The target is a bacterial DUF2703 domain-containing protein, and the chain used here may be just one domain of it. The site is a patch of strand and neighbouring loops, with hydrophobic side chains among polar and charged ones. The binder is a nanobody (VHH).

Target sequence: MNVKILVLYNNSCPSFEEAMVRIKEVIQENNFSTELTTKLLTSDEEAEKWKFIGSPTILINDKDIDPVDSNVFRLDNCRVYIKEDGNISPIPSKAIIKNALLNN

Starting nanobody: QVQLQESGGGLVQAGGSLRLSCAASERISSINAFGWYRQAPGKEREFVATITREGNTFYADSVKGRFTISRDNAKNTVYLQMNSLKPEDTAVYYCAAPVFRSSGTDSYWGQGTQVTVSS

Structure prediction before any mutation:
């Protein structure tokens, strides 16, 4: 069964392409069967509809891979992920991506 | 380049409060996120809190409910309000501003401010 991956992004934050590379690496390295799609958001209305907290947002079977308790939905937000070493990144670690895929 | 300067550290009794400040050399409204980190002697630096440009906040589990990160764009300053302090909160606290690049993230760091919580 294919796991659905949807990447939501904007044009104002720089990390979309590197996030796509990392997702594809995790898929290939672990032989996941996935349907990978992307969606460019273009308005704050869309950000509210998708509960978009920043670019990139990665949904696996419609669930955020690293959910946060936030009610601020804006098109131009850059996503923040906290790595295991405490560093802030707009791109989730391979471990975050892999664990999210394994739990679906 | 962003220069960051922390202040507000000091000695406080357990159960007390401190408010740390981080002044930035550039407008904080143009910086994607700010973080607070801490490092106790002999330990690795650990994440404490972050606030994004849009006001989203994130906290380490060890400080949730006790610490609050905030920002004041008019004063160009990020704050960490620390309540219900415990001896294990003793550390040098650092403010950081990440620079998000397509190849990853780097950070500008402050010099640190000492927080000491006595029992």

Numbering runs sequentially along each chain and follows no antibody scheme. All structures and binding outcomes here are computed predictions, not measurements. Each step makes substitutions in the template, the best design so far, and is compared with it.

In the starting model, the binder's CDR3 lays F100 against target C78, V80, I88 and P90, and P98 against target I88. From the framework, Y37 hydrogen-bonds to the backbone of target G86 and I88, while F47 meets target I82 and G86. CDR2 reaches target V68, S70, D76, N77 and V80.

## Step 1: N32L/T105V

We evaluate N32L/T105V, and this binder is predicted to bind more weakly than the template. Binder N32 in CDR1 only grazes target C78, and T105 in CDR3 lightly touches target I88, S89 and P90. Both substitutions replace a polar side chain with a hydrophobic one of similar size. The variant cannot be placed confidently on the target, so contacts do not show which is responsible.

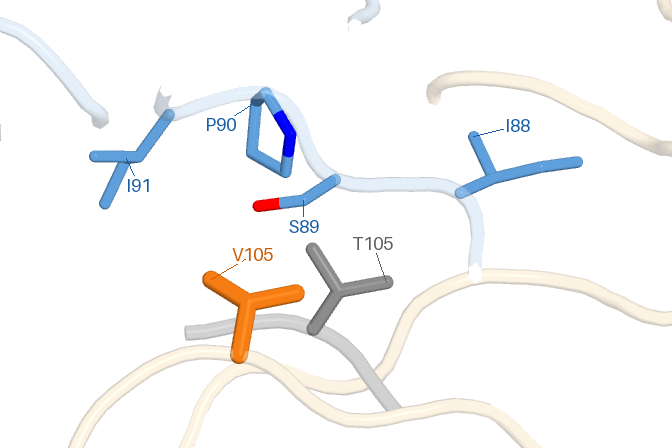
T105V near target I88, S89, P90 and I91, with the old side chain gray, the new one orange and target residues blue. Dashes in these pictures mark polar contacts in a single prediction; the description keeps to bonds found in a majority of the models.

## Step 2: F100V/G104S

Predicted affinity following F100V/G104S turns out lower. Both positions are in CDR3, where F100 covers a hydrophobic patch and G104 just brushes target E18. Valine plausibly covers less of the patch than a phenyl ring, but no reliable pose emerges, and the serine may share the blame.

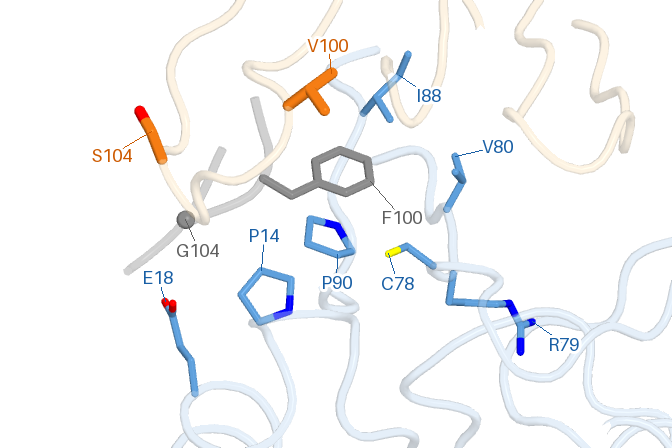
F100V/G104S laid onto the template's pose, near target P14, E18, C78, V80, I88 and P90.

## Step 3: F58L/R101L

F58L/R101L pushes modelled binding downward. In the template, F58 in CDR2 rests on target V68, and R101 in CDR3 hardly reaches target P14. The pair removes an aromatic ring and a positive charge together, and with the variant's placement uncertain, either loss could matter.

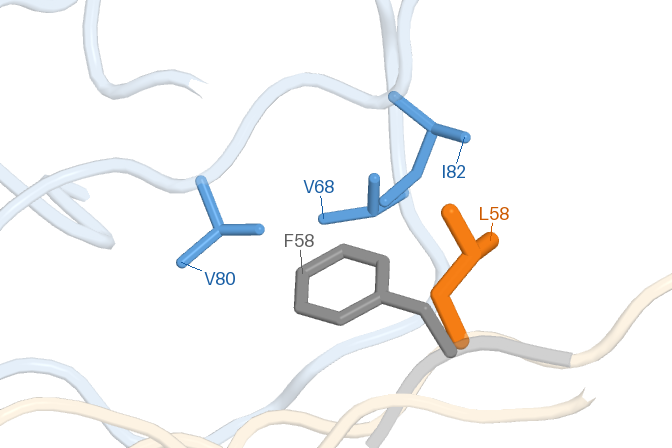
F58L superposed on the template's pose, beside target V68, V80 and I82.

## Step 4: G104K

With G104K alone, the binder is expected to bind more weakly than the template. Binder G104 sits near target E18, so a lysine could in principle form a salt bridge. No dependable complex is obtained, however, and an opposite charge nearby is apparently not enough.

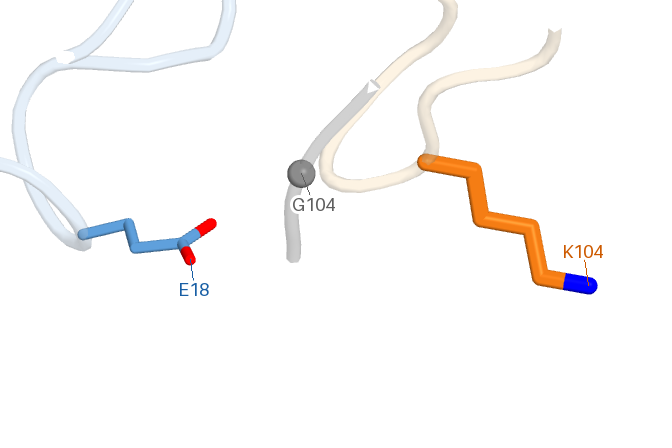
G104K laid onto the template's pose, near target E18.

## Step 5: S103T/G104I

Computed affinity after S103T/G104I comes out lower. Both original CDR3 residues make only glancing contact with target E18. Threonine and isoleucine branch close to the backbone and may restrict the loop's shape, though there is no trustworthy pose to check this against.

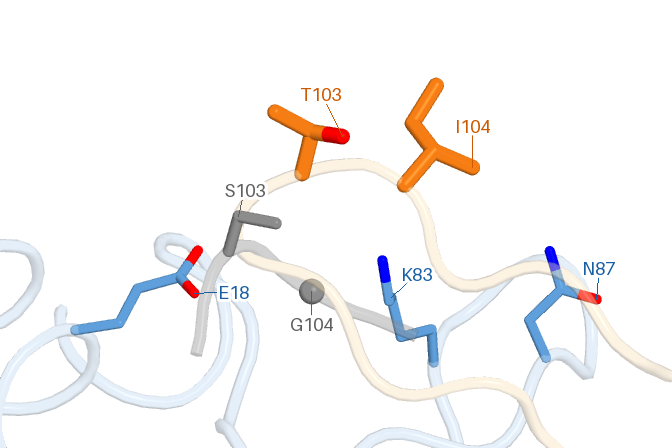
S103T/G104I superposed on the template's pose, with target E18, K83 and N87.

## Step 6: G104D

G104D moves predicted binding downward and leaves the binder's placement unresolved. Repulsion between aspartate and target E18 is a tempting explanation, but lysine also loses here. A cause common to both charges is more likely.

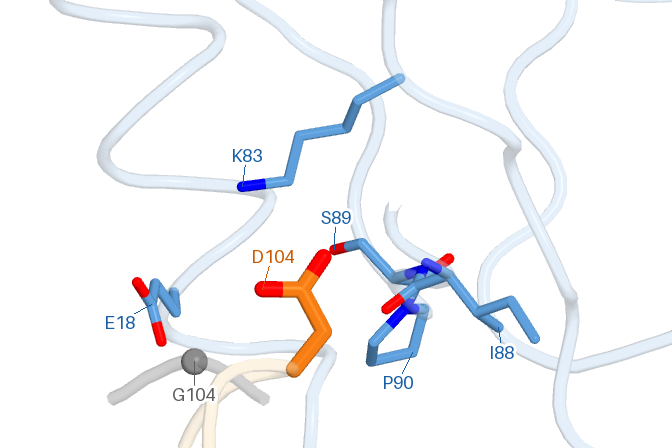
G104D laid onto the template's pose, with target E18, K83, I88, S89 and P90.

## Step 7: G104N

We evaluate G104N, and the binder is modelled as binding more weakly than the template, again without a reliable pose. Positive, negative and neutral side chains have now each lost as single substitutions. Since binder G104 scarcely touches the target, we infer that CDR3 needs glycine's small size or its access to unusual backbone angles.

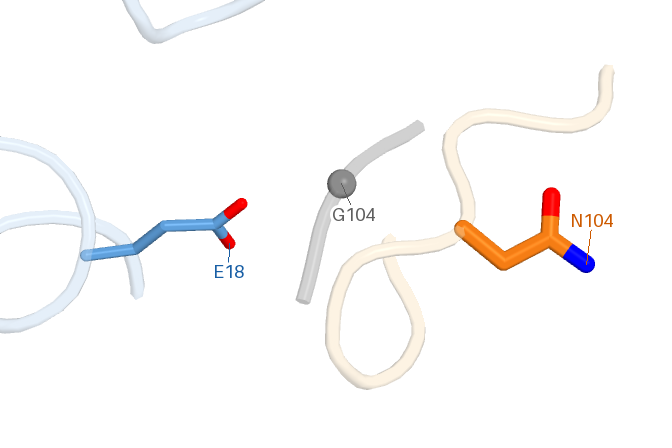
G104N superposed on the template's pose, near target E18.

## Step 8: F100I

Predicted affinity following F100I is lower. Isoleucine keeps this CDR3 position hydrophobic but lacks the flat ring that spans target C78, V80, I88 and P90. Its own contacts cannot be assigned with confidence, yet the result suggests that shape and reach matter alongside hydrophobicity.

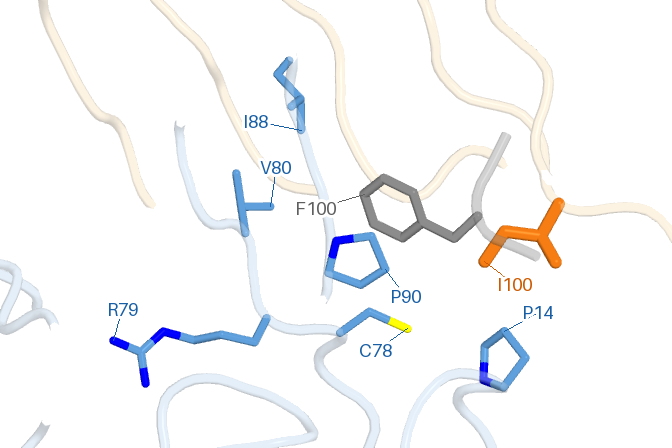
F100I laid onto the template's pose, among target P14, C78, V80, I88 and P90.

## Step 9: F100Y

F100Y sends computed binding downward, and no convincing complex results. Tyrosine keeps the ring and adds only a hydroxyl. The hydrophobic patch around target V80 and I88 may accommodate that extra length or polarity poorly.

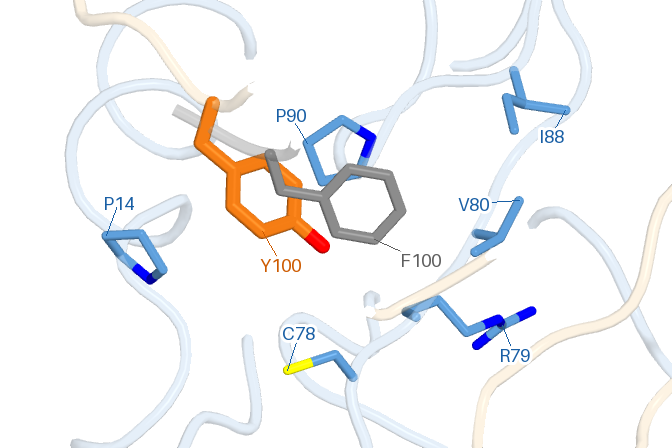
F100Y with target P14, C78, R79, V80, I88 and P90.

## Step 10: G35Y/S103R

The G35Y/S103R binder is predicted to bind more weakly than the template. G35 in CDR1 lies just within reach of target I88, as S103 in CDR3 does of target E18. Both replacements are much larger, so crowding is possible, but the uncertain pose leaves the cause open.

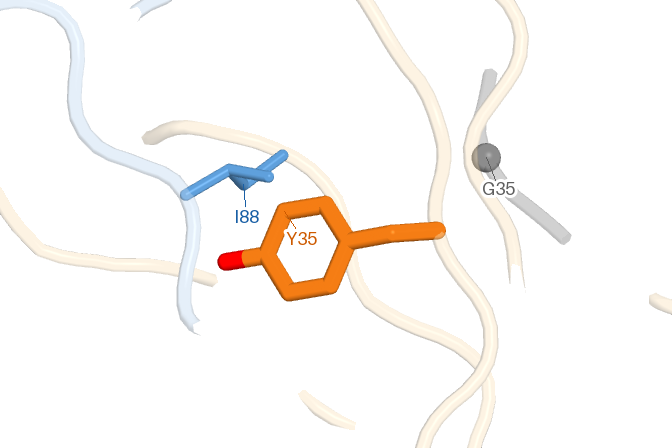
G35Y beside target I88.

## Step 11: N56R/S103I

Modelled affinity after N56R/S103I turns out lower. N56 in CDR2 hydrogen-bonds to target S70, a geometry the longer arginine may not reproduce, while S103I puts a hydrophobic group where serine skims target E18. The new contacts are unknown, and neither substitution is tested alone. The starting design is still the template.

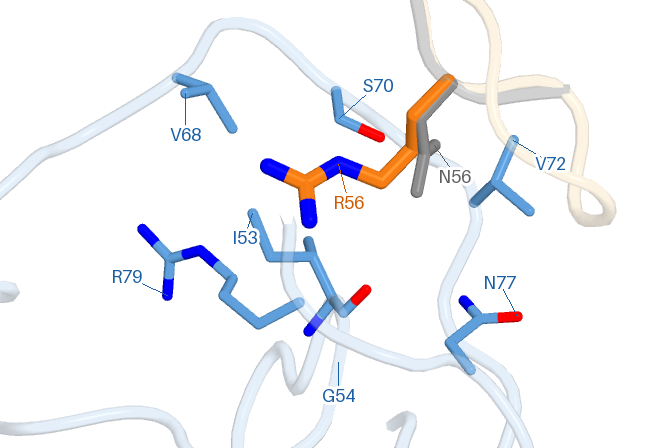
N56R superposed on the template's pose, near target I53, S70, V72, N77 and R79.

## Step 12: E54F

E54F pushes predicted binding upward. The glutamate in CDR2 lies against target N77, whereas phenylalanine extends across R74, D76 and N77. Elsewhere, binder F47 gains contact with target I88, binder N56 with target V72, and binder F100 with target P14.

A polar loop can still offer a packing surface, because an aromatic ring can lie along an arginine side chain or an amide. Removing a negative charge near target D76 may also help. E54F is carried forward into the template.

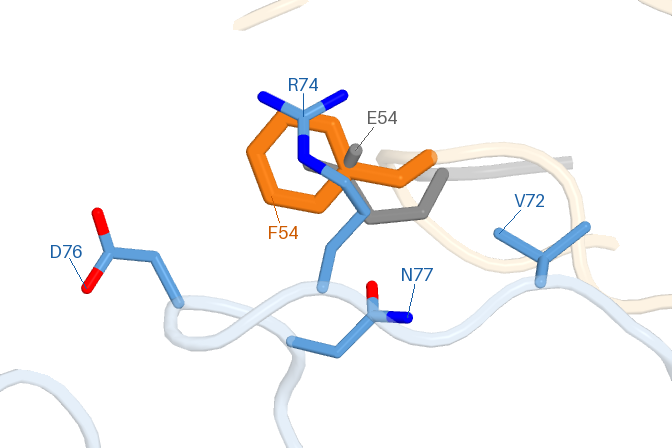
E54F with target V72, R74, D76 and N77.

## Step 13: F100I

We evaluate F100I in the F54 background, and this binder is expected to bind far more weakly than the template. Here binder F100 contacts target P14, C78, V80, S89 and P90, while the isoleucine variant has no credible placement. The gain in CDR2 apparently cannot make up for losing the CDR3 ring, so F100 stays.

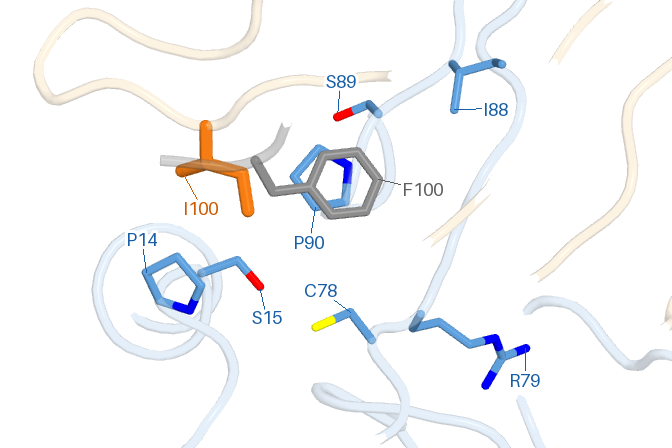
F100I with target P14, C78, I88, S89 and P90.

## Step 14: T52S/P98Y

Computed affinity following T52S/P98Y turns out higher. In CDR2, T52 rests against target V80, which the smaller serine only grazes. In CDR3, tyrosine sits on target I88, as proline does in the template. Binder F58 gains contact with target I82, but binder N32 loses its packing against target C78, and binder Y37 loses both its packing and its backbone hydrogen bond with target I88.

These contacts do not readily explain the gain. Tyrosine might cover I88 better, or removing proline might relax CDR3, but neither substitution can be credited alone. Both enter the template.

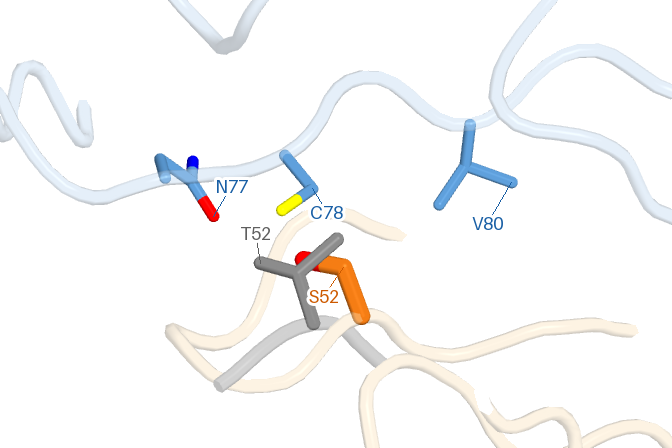
T52S near target N77, C78 and V80.

## Step 15: T57Y/F58Y

T57Y/F58Y moves modelled binding upward. In CDR2, T57 has no consistent target contact, whereas Y57 lies against target S70. Binder F58 touches target V68 and I82, and Y58 keeps only I82. Next door, binder N56 gains packing against target S70 and gives up a hydrogen bond to target N77.

Closer packing around target S70 may outweigh the losses, and tyrosine, a ring with a polar tip, generally suits partly exposed surfaces. The two effects are not separated, and both substitutions are carried forward.

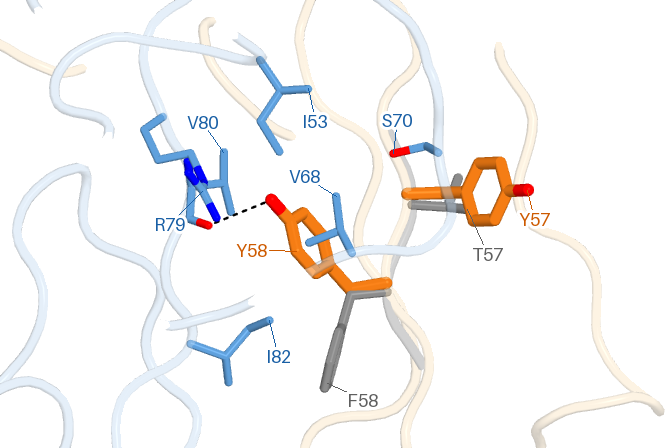
T57Y/F58Y with target I53, V68, S70, V80 and I82.

## Step 16: F100Y

With F100Y in this background, the binder is predicted to bind more weakly than the template. Binder F100 contacts target P14, C78, V80, I88, S89 and P90. Tyrosine keeps C78, S89 and P90 and hydrogen-bonds to the backbone of target R79, but loses P14, V80 and I88. Binder N32 also regains target C78, and binder N56 adds a hydrogen bond to the backbone of target I53.

The new hydrogen bonds apparently do not repay the lost hydrophobic packing, which fits the result of step 9. The template keeps F100.

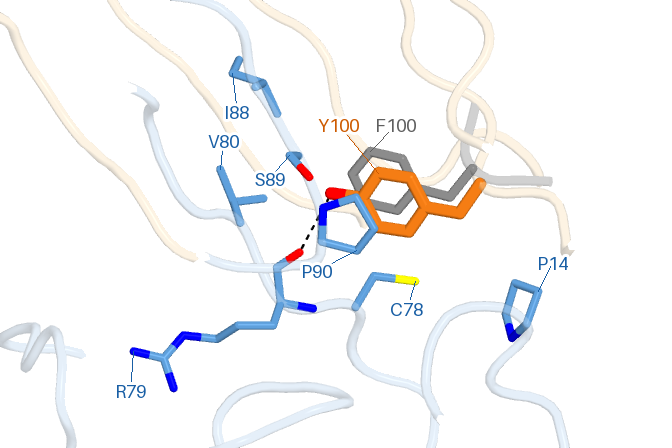
F100Y among target P14, C78, R79, V80, I88, S89 and P90.

## The best design and what the target wants

The best design of the series is T52S/E54F/T57Y/F58Y/P98Y. It is predicted to bind far more strongly than the start, and its interface is modelled with confidence.

Final nanobody: QVQLQESGGGLVQAGGSLRLSCAASERISSINAFGWYRQAPGKEREFVATISRFGNYYYADSVKGRFTISRDNAKNTVYLQMNSLKPEDTAVYYCAAYVFRSSGTDSYWGQGTQVTVSS

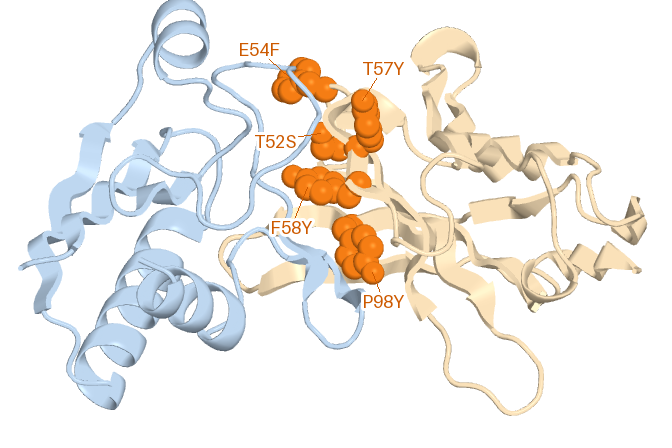
The whole final complex, with the target pale blue, the binder pale orange and side chains that differ from the start as orange spheres.

The predictions favor an interface carried largely by aromatic side chains. The clearest preference is for phenylalanine at binder position 100, against target P14, C78, V80, I88, S89 and P90. At binder position 54, phenylalanine is favored over glutamate, lying across target R74, D76 and N77. Binder Y57 and Y58, on target S70 and I82 respectively, are supported only as a pair, as is binder S52 with Y98, whose ring rests on target I88.

Around these, binder N56 hydrogen-bonds to target S70 and the backbone of V72. Binder Y37, F47 and T50 meet the target's strand residues I82, G86 and I88, though no alternatives to those three are tested.

The predictions argue against isoleucine or tyrosine at binder position 100, even when the tyrosine adds a hydrogen bond. Substitutions at binder N32, G35, N56, R101, S103 and T105, along with F58L, lose only in pairs, so those warnings are softer. At binder position 104, every replacement tried lowers predicted binding, so the favored choice is glycine, however little of the target it touches.